# Side-chain replacements in a minibinder against a bacterial AMP-binding protein

Target sequence: MRSTTSGRPFRGIEVQIRDFESGDVVPVWERGEIWCRGFNVFEGYYKDPVKTAECFDDEGWFNTGDIGRMDADGRVGYLGRVKDMLKVGGENVAAVEIESYLQTHEAVAIAQVVGIPDERYVEVPAAFVELMPGAEVAEGELISYCKGQIASFKVPRYVRFVQEWPISATKIQKFRLQEQLCTELDLT

Starting binder sequence: DEERAKRRARRLLRRMDKLIDKLYKDDDDDDEDRKRLIFRLRSPLQGAMLYIMFQNSDELLYFLRSFRAFQDGEISREQFREVASYILEAVDEQ

Computed backbone of the complex, before any changes:
């Protein structure tokens, strides 16, 4: 069926997962950028029509700016935003993957992960954590919580606790967290 | 480990329920305070999506559009509850 006017917002949407650099479709199970094609794709992105039009390729595929992976059954998993990726020792790391795992800890209310310069790995993950009211947890406990549960290069090198977040509009300004920790560690 | 991922997602969603009630209990909140509360809710929702495999690309795209609305501060109470409900249903179906 080709009509999308029946009150259903989504109709036969095609998805490709594309390599971050080459743009080639990646094999099943491999991470990449989520591209989609179909009628009425992303009408909610129309805050800026020029920017929206720039996200389409010549074949009508729309670049969502999101990271995903497709399994063998054709299911798609969301793995975070491309602009929030870290590069740890040459590995692409979605900050939200670490954030989400930390937030499964009962003491953690919010976790925000940034990259911090490192001589060996170019950058390493640093987690800023707001605790649940009344909760107490040591930095080392949160690091140990990650070890053996997520890949070793994703384990935060640094954990810091915060109560006030640097927010503009509804979005956290992660660069301010980076500046804070880089100053603490005497990095320039 | 899919079962561990599902348990983590459910835990995140239960925590989120309390924050949703607080966010939309009083409609007279100042705009900046409401925006801060929306930020505090977005992170758990985005994190819960990591433990969900979307069978249907239409469903995935609906969630992605809804998260964009969080960033712009344009999401209504009804839209927010709808997104949270879809995530909970997806977790329960897996």
């Amino acid at each position: 069926m080709r009509s999308t006017t029946s009150g259903r917002p989504f109709r036969g949407i095609e998805v490709q997962i594309r390599d971050f650099e080459s743009g080639d479709v990646v094999p099943v199970w491999e991470r990449g950028e989520i591209w989609c094609r179909g009628f009425n794709v992303f009408e909610g992105y129309y805050k800026d029509p020029v920017k929206t039009a720039e996200c389409f390729d010549d074949e009508g595929w729309f670049n969502t700016g999101d990271i995903g992976r497709m399994d063998a059954d054709g299911r798609v998993g969301y793995l975070g935003r491309v602009k929030d990726m870290l590069k740890v020792g040459g590995e692409n790391v979605a900050a939200v993957e670490i954030e989400s795992y930390l937030q499964t800890h009962e003491a953690v209310a919010i976790a925000q992960v940034v990259g911090i310069p490192d001589e060996r790995y170019v950058e390493v993950p640093a987690a800023f954590v707001e605790l649940m009211p009344g909760a107490e947890v040591a930095e080392g406990e949160l690091i140990s919580y990650c070890k053996g549960q997520i890949a070793s290069f994703k384990v935060p090198r640094y954990v810091r606790f915060v109560q006030e977040w640097p927010i503009s509009a509804t979005k956290i300004q992660k660069f301010r967290l980076q500046e804070q920790l880089c100053t603490e560690l005497d990095l320039t | 480990d899919e079962e561990r991922a599902k348990r983590r997602a459910r835990r995140l969603l239960r925590r989120m329920d309390k924050l949703i009630d607080k966010l939309y209990k009083d409609d007279d909140d100042d705009d900046e305070d409401r925006k801060r509360l929306i930020f505090r809710l977005r992170s758990p929702l985005q994190g819960a999506m990591l433990y969900i495999m979307f069978q249907n690309s239409d469903e995935l795209l609906y969630f992605l559009r809804s998260f964009r609305a969080f960033q712009d501060g344009e999401i209504s109470r009804e839209q927010f509850r709808e997104v949270a409900s879809y995530i909970l249903e997806a977790v329960d179906e897996q």

The target was a bacterial AMP-binding protein, and the binder a helical protein of 94 residues. The binder's long second helix lay across a target strand (R75 to Y78) and reached a hydrophobic patch formed by the target's I110, W165, I167 and I172. Its first helix met the target near Q103 and T104.

All structures and binding outcomes described here were computed, and none was measured. Each step made one or more replacements in the current lead, meaning the best binder so far, and was judged against it.

## R15->D/Y51->L/L64->N

R15, in the first helix, hydrogen-bonded to the target backbone at Q103, H105 and V108. In the second helix, Y51 grazed target S100, and L64 rested on target D66 and Y78. Once evaluated, this binder was predicted to bind far more weakly than the current lead. It had no reliable pose. Aspartate cannot donate arginine's hydrogen bonds, but any of the three replacements could have been responsible.

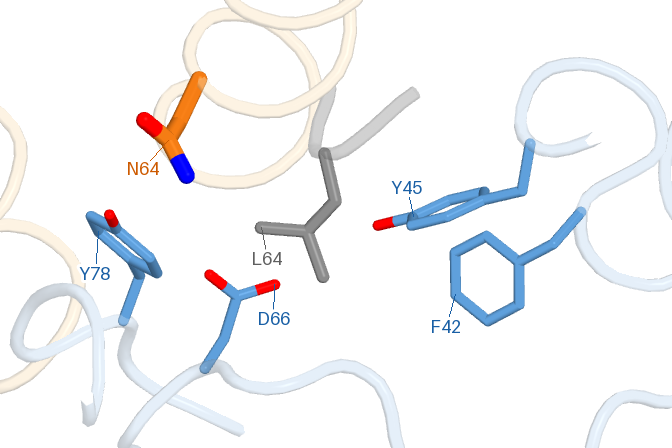
L64->N overlaid on the earlier pose near target D66 and Y78, with the old side chain gray, the new one orange and target residues blue. In every panel, a dashed line is a polar contact in that particular model; a bond that most other predictions lack is treated as absent in the text.

## R8->G/R15->I

Binder R8 lay against target Y101 and T104, while R15 bonded to the backbone nearby. The R8->G/R15->I variant was a much weaker binder in the prediction and could not be placed with confidence. Removing both arginines, and introducing a helix-weakening glycine, may have unseated the first helix.

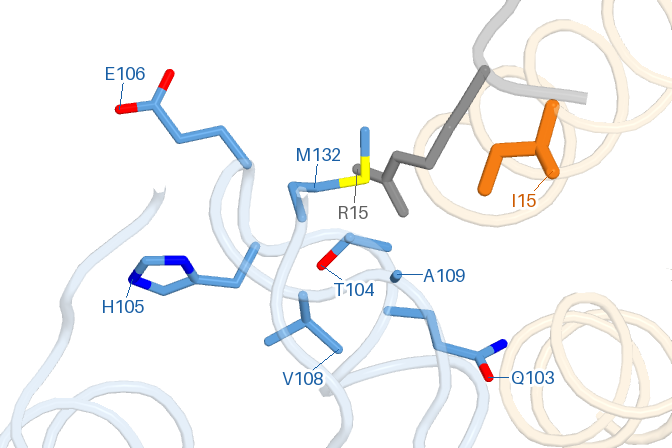
R15->I overlaid on the earlier pose beside target Q103, H105 and V108.

## R36->L/D72->I

In the second helix, R36 had no persistent target contact, and D72 only brushed target K47 and T170. After R36->L/D72->I, the predicted affinity was lower. The pose became uncertain, which such sparse original contacts did not explain.

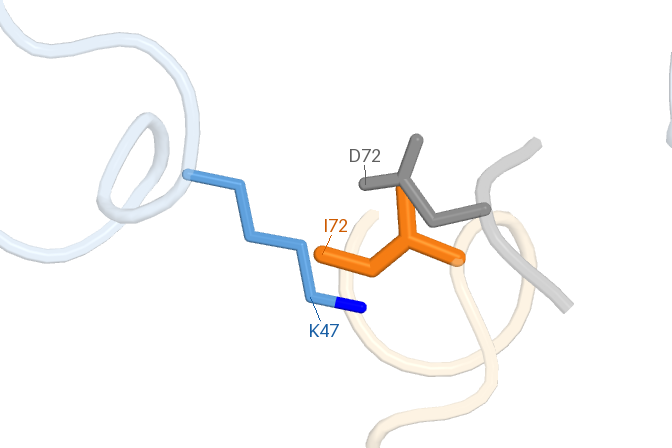
D72->I beside target K47.

## Q46->D

Q46, midway along the second helix, hydrogen-bonded to target Y78 and packed against that ring and target V96. The modelled complex with the Q46->D variant held together far less tightly, with no dependable pose. Aspartate is shorter and charged, so it probably could not preserve the bond and was poorly suited to these largely nonpolar neighbours.

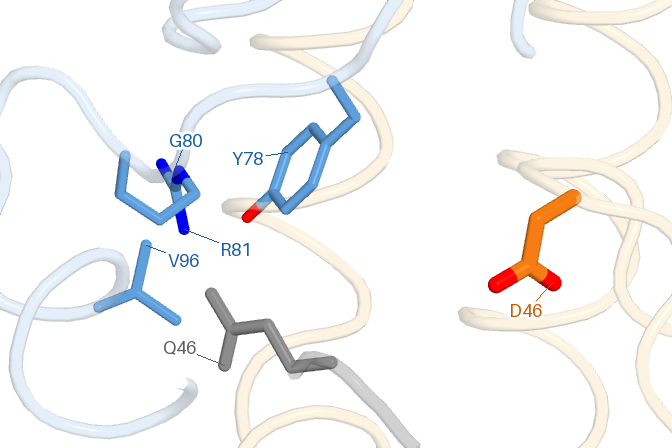
Q46->D overlaid on the earlier pose near target Y78 and V96.

## L50->F

One helical turn further on, L50 touched target L79 and V96. After L50->F, the binder was expected to bind more tightly, and it became the current lead. F50 contacted target Y78, V96, E97 and S100, and binder Y51 settled against S100. The larger ring seemed to fill the space between the target's strand and helix more completely.

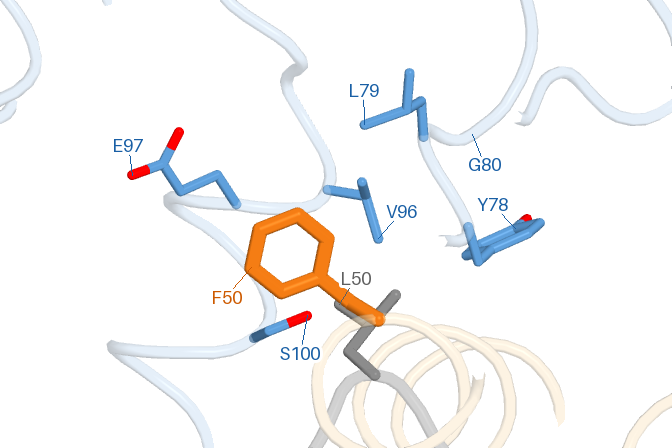
L50->F among target Y78, L79, V96, E97 and S100.

## Y51->Q/D58->L

Y51 rested on target S100, and D58, further along the second helix, on target I13. Relative to the current lead, Y51->Q/D58->L gave a far poorer predicted binder. No trustworthy pose emerged, and the loss of the aromatic ring could not be separated from the loss of the carboxylate.

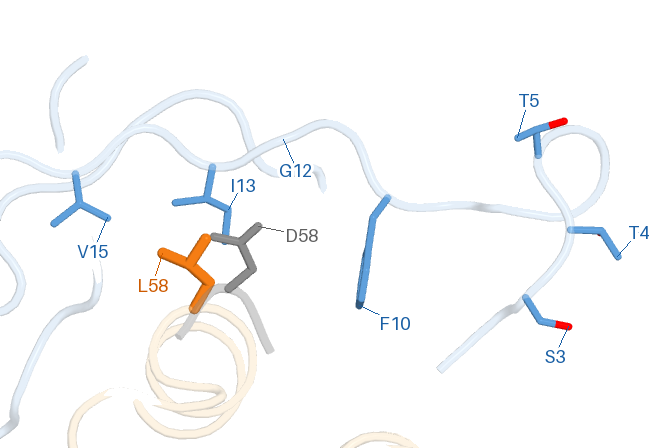
D58->L near target F10, G12 and I13.

## F39->L/D72->P/E74->H

Binder F39 occupied the patch of target I110, W165, I167 and I172. D72 and the loop residue E74 made only glancing contacts around target K47. On evaluation, this binder was predicted to bind far more weakly, and its placement was unresolved. Leucine may have underfilled the patch, or proline may have distorted the end of the helix.

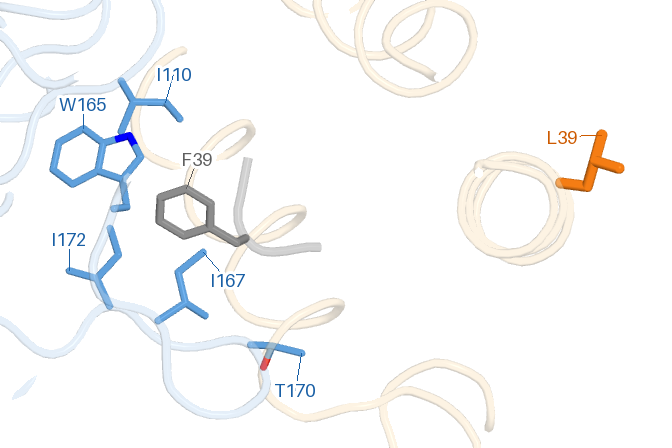
F39->L overlaid on the earlier pose against target I110, W165, I167 and I172.

## M49->F

M49, in the second helix, packed against target Y78. The M49->F variant was computed to be a weaker binder than the current lead. F49 scarcely reached Y78, suggesting that flexible methionine fitted this surface better than a rigid ring.

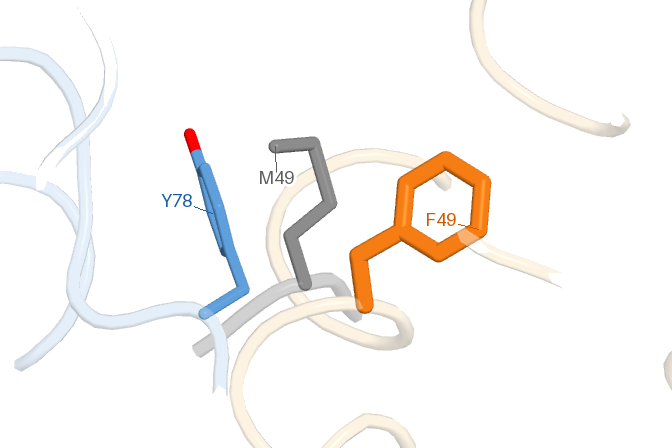
M49->F beside target Y78.

## M49->F/Y62->L/R68->L

Besides the contact of M49 with target Y78, this step affected Y62, which touched target V41, and R68, which bonded to the backbone of target T64 near the like-charged target R81. After the three replacements, the predicted affinity was lower. F49 did pack on Y78 this time, and L68 met target Y45, but L62 found no stable partner. Binder K35 also lost target A169, and binder F39 lost target I110. The new nonpolar contacts apparently did not compensate.

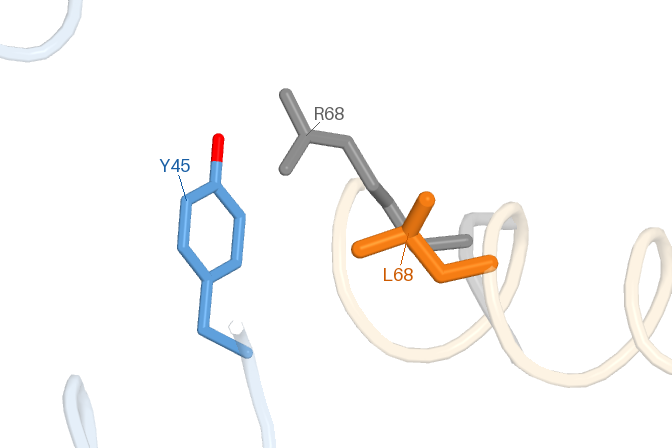
R68->L beside target Y45, with the old binder overlaid on the new pose.

## R15->F

In the current lead, R15 lay against target E106 and bonded to the backbone of target V108. The complex with the R15->F variant was predicted to be far less tight, and no confident placement was found. Phenylalanine cannot make that bond, and in this particular binder it seemingly gained nothing sufficient in exchange.

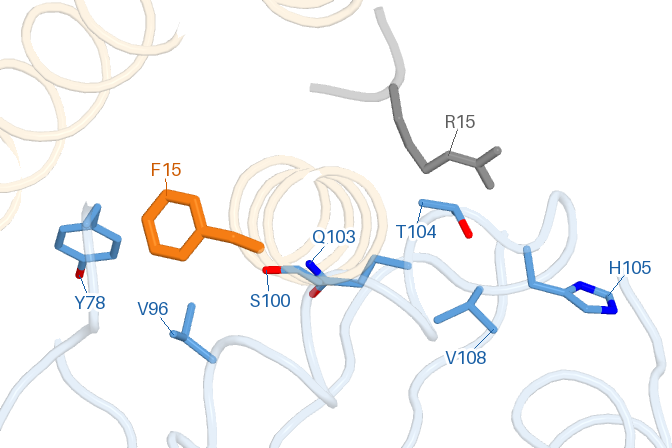
R15->F overlaid on the earlier pose near target Q103, H105 and V108.

## R42->E/F54->P/L64->R

All three positions lay in the second helix. R42 sat close to the like-charged target R81, F54 covered target R75 to G77 with a backbone hydrogen bond to V76, and L64 touched target T64. After these replacements, the binder was predicted to bind more tightly and became the current lead.

E42 formed a salt bridge with target R81, and R64 formed one with target D66, although it also lay near R81. P54, lacking an amide hydrogen, kept only a contact with target R75. Binder R65 gained target F56 and binder Q79 gained target Y45, whereas binder S43 lost its bonds to target Q103 and F50 left target S100. Improved charge pairing was a plausible explanation, though no replacement was tested alone.

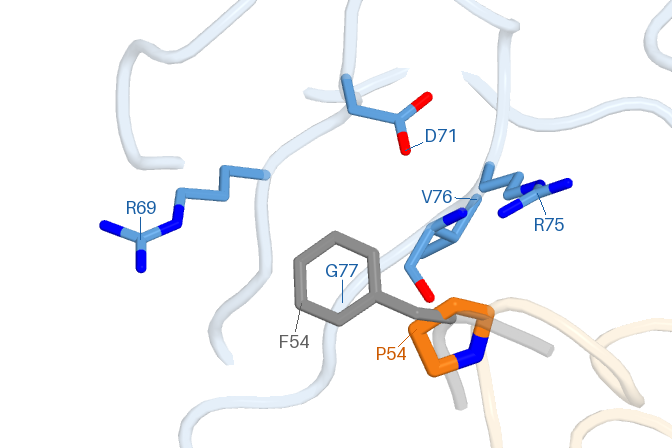
F54->P beside target R75, V76 and G77.

## Y62->Q/E74->R

Y62 packed on target F39 and F42, and E74 barely reached target K51. Relative to the current lead, Y62->Q/E74->R gave a roughly equivalent predicted binder and was not kept. Q62 touched target F10, I13 and V41 and bonded to the backbone of target F39, while R74 made a backbone bond with target K47. Binder R65 traded target F39 and F56 for C36 and G38. Gains and losses may have cancelled.

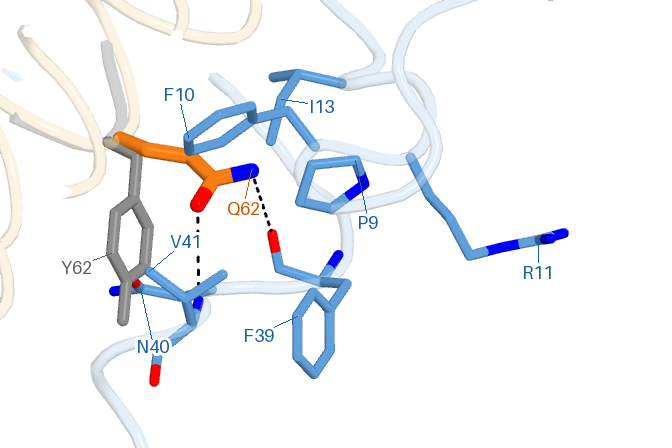
Y62->Q among target F10, I13, F39 and V41.

## Y51->F/R65->E

Y51 touched target S100 and bonded to the backbone of target Y101. R65, late in the second helix, lay across target F39, F56 and F62. When evaluated, this binder was predicted to bind more weakly. F51 touched target S100 and T104 but lacked the bonding hydroxyl. E65 bonded to target Y45 but no longer reached F56, and binder Q79 lost Y45. Aromatic faces generally suit arginine better than a carboxylate, which may have contributed alongside the missing hydroxyl.

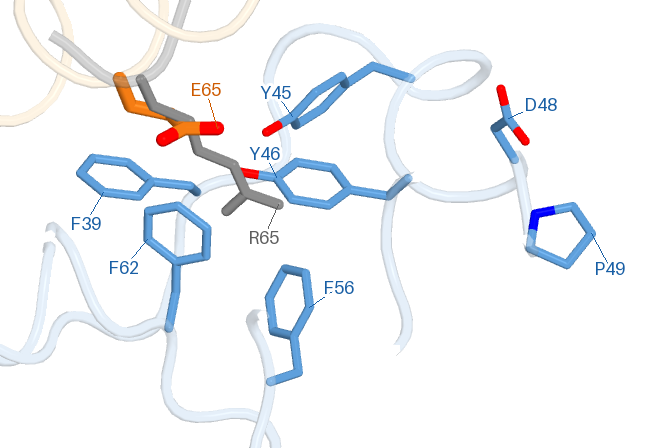
R65->E among target F39, Y45, F56 and F62.

## R15->F/V83->A

R15 now bonded to the target backbone at Q103, V108 and A109, while V83, in the third helix, had no lasting target contact. The R15->F/V83->A variant was a stronger predicted binder and became the current lead. F15 packed on target A109 and M132, and A83 stayed clear of the target. Binder F39 gained target Q112 and S43 regained its bond to target Q103, although binder R8 lost a bond to target Q149.

The ring appeared to have found a nonpolar resting place. Since R15->F alone had fared badly earlier, its effect probably depended on V83->A, on the intervening R42->E/F54->P/L64->R, or on both.

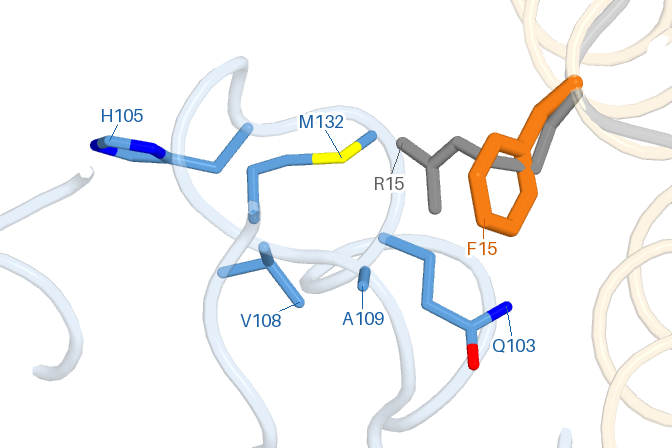
R15->F near target V108, A109 and M132.

## S57->V/E74->R/A83->R

Neither S57 nor A83 had a steady partner, whereas E74 touched target D48 and K51 and made a backbone bond with target K47. After these replacements, the computed affinity was much lower. The pose shifted: V57 met target V15 and V76, neither arginine engaged the target, and binder K35 and I38 lost target A169 and T170, respectively. The new packing may have come at the expense of the fit elsewhere along the helix.

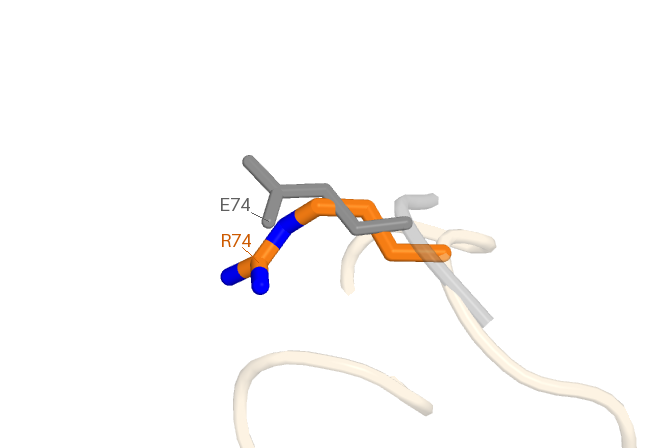
E74->R with the old binder overlaid on the new pose and no target residue close enough to be drawn.

## I75->L

I75, in the loop after the second helix, rested on target Y45 and Y46. The complex with the I75->L variant was predicted to be about as tight as before, so the current lead stood. L75 kept only Y45, and binder Y62 lost its bond to that residue. This position seemed to tolerate either aliphatic shape.

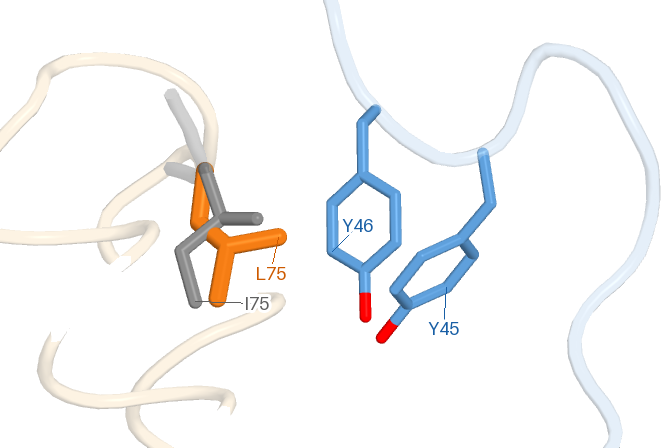
I75->L beside target Y45 and Y46.

## Y62->M/R65->G/E74->K

Y62 packed on target P9, F10 and F39 and bonded to target Y45. R65 spanned target F39, Y46, F56 and F62, and E74 lay along target K47, D48 and K51. After these replacements, the binder was expected to bind more loosely. M62 retained only target F10, G65 had no steady contact, and K74 grazed target T52. Binder E59 also lost a salt bridge to target R8. Uncovering the aromatic cluster was a likely cost, though the three effects were not separable.

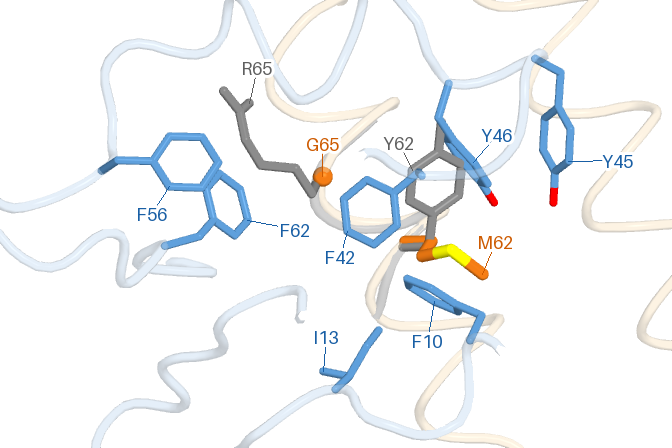
Y62->M and R65->G near target F10, Y45, Y46, F56 and F62.

## K35->G/D58->L/R65->G

K35 rested on target A169 and T170. D58 touched target F10, G12 and I13 and bonded to the backbone of I13, while R65 covered the aromatic cluster. Relative to the current lead, these replacements gave a far poorer predicted binder, with no reliable pose. They altered three separate contact points, and two glycines may also have destabilized the long helix.

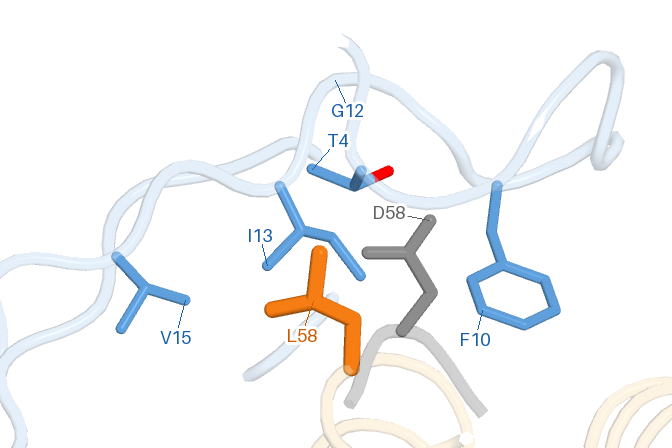
D58->L near target F10, G12 and I13.

## The final design and the target's preferences

The best design overall carried R15->F/R42->E/L50->F/F54->P/L64->R/V83->A. It was predicted to bind far better than the starting binder, with a confidently modelled interface.

Final binder sequence: DEERAKRRARRLLRFMDKLIDKLYKDDDDDDEDRKRLIFRLESPLQGAMFYIMPQNSDELLYFRRSFRAFQDGEISREQFREAASYILEAVDEQ

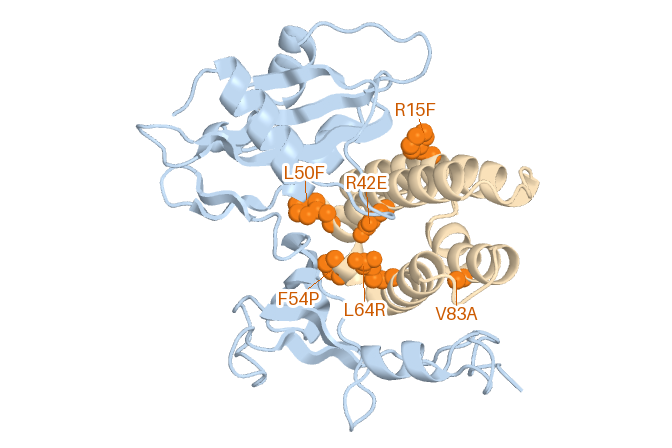
The final complex, with the target pale blue, the binder pale orange and side chains that differ from the start as orange spheres.

The clearest preferences, each from a single replacement, lay in the middle of the second helix. The predictions favored glutamine over aspartate at binder position 46 and methionine over phenylalanine at 49, both against target Y78, and phenylalanine over leucine at 50, against target V96 and E97. Isoleucine and leucine served about equally at 75.

Evidence from combined replacements was less direct. It favored an acid at binder position 42 opposite target R81, arginine at 64 opposite target D66, phenylalanine at 39 in the hydrophobic patch, and arginine at 65 across the aromatic cluster. Variants that replaced binder Y51 or D58 always fared worse, though never with that change alone. Phenylalanine at 15, against target A109 and M132, was favored only together with the other final replacements. On the same evidence, the predictions argued against glycine at helical contact positions and against removing several established contacts at once.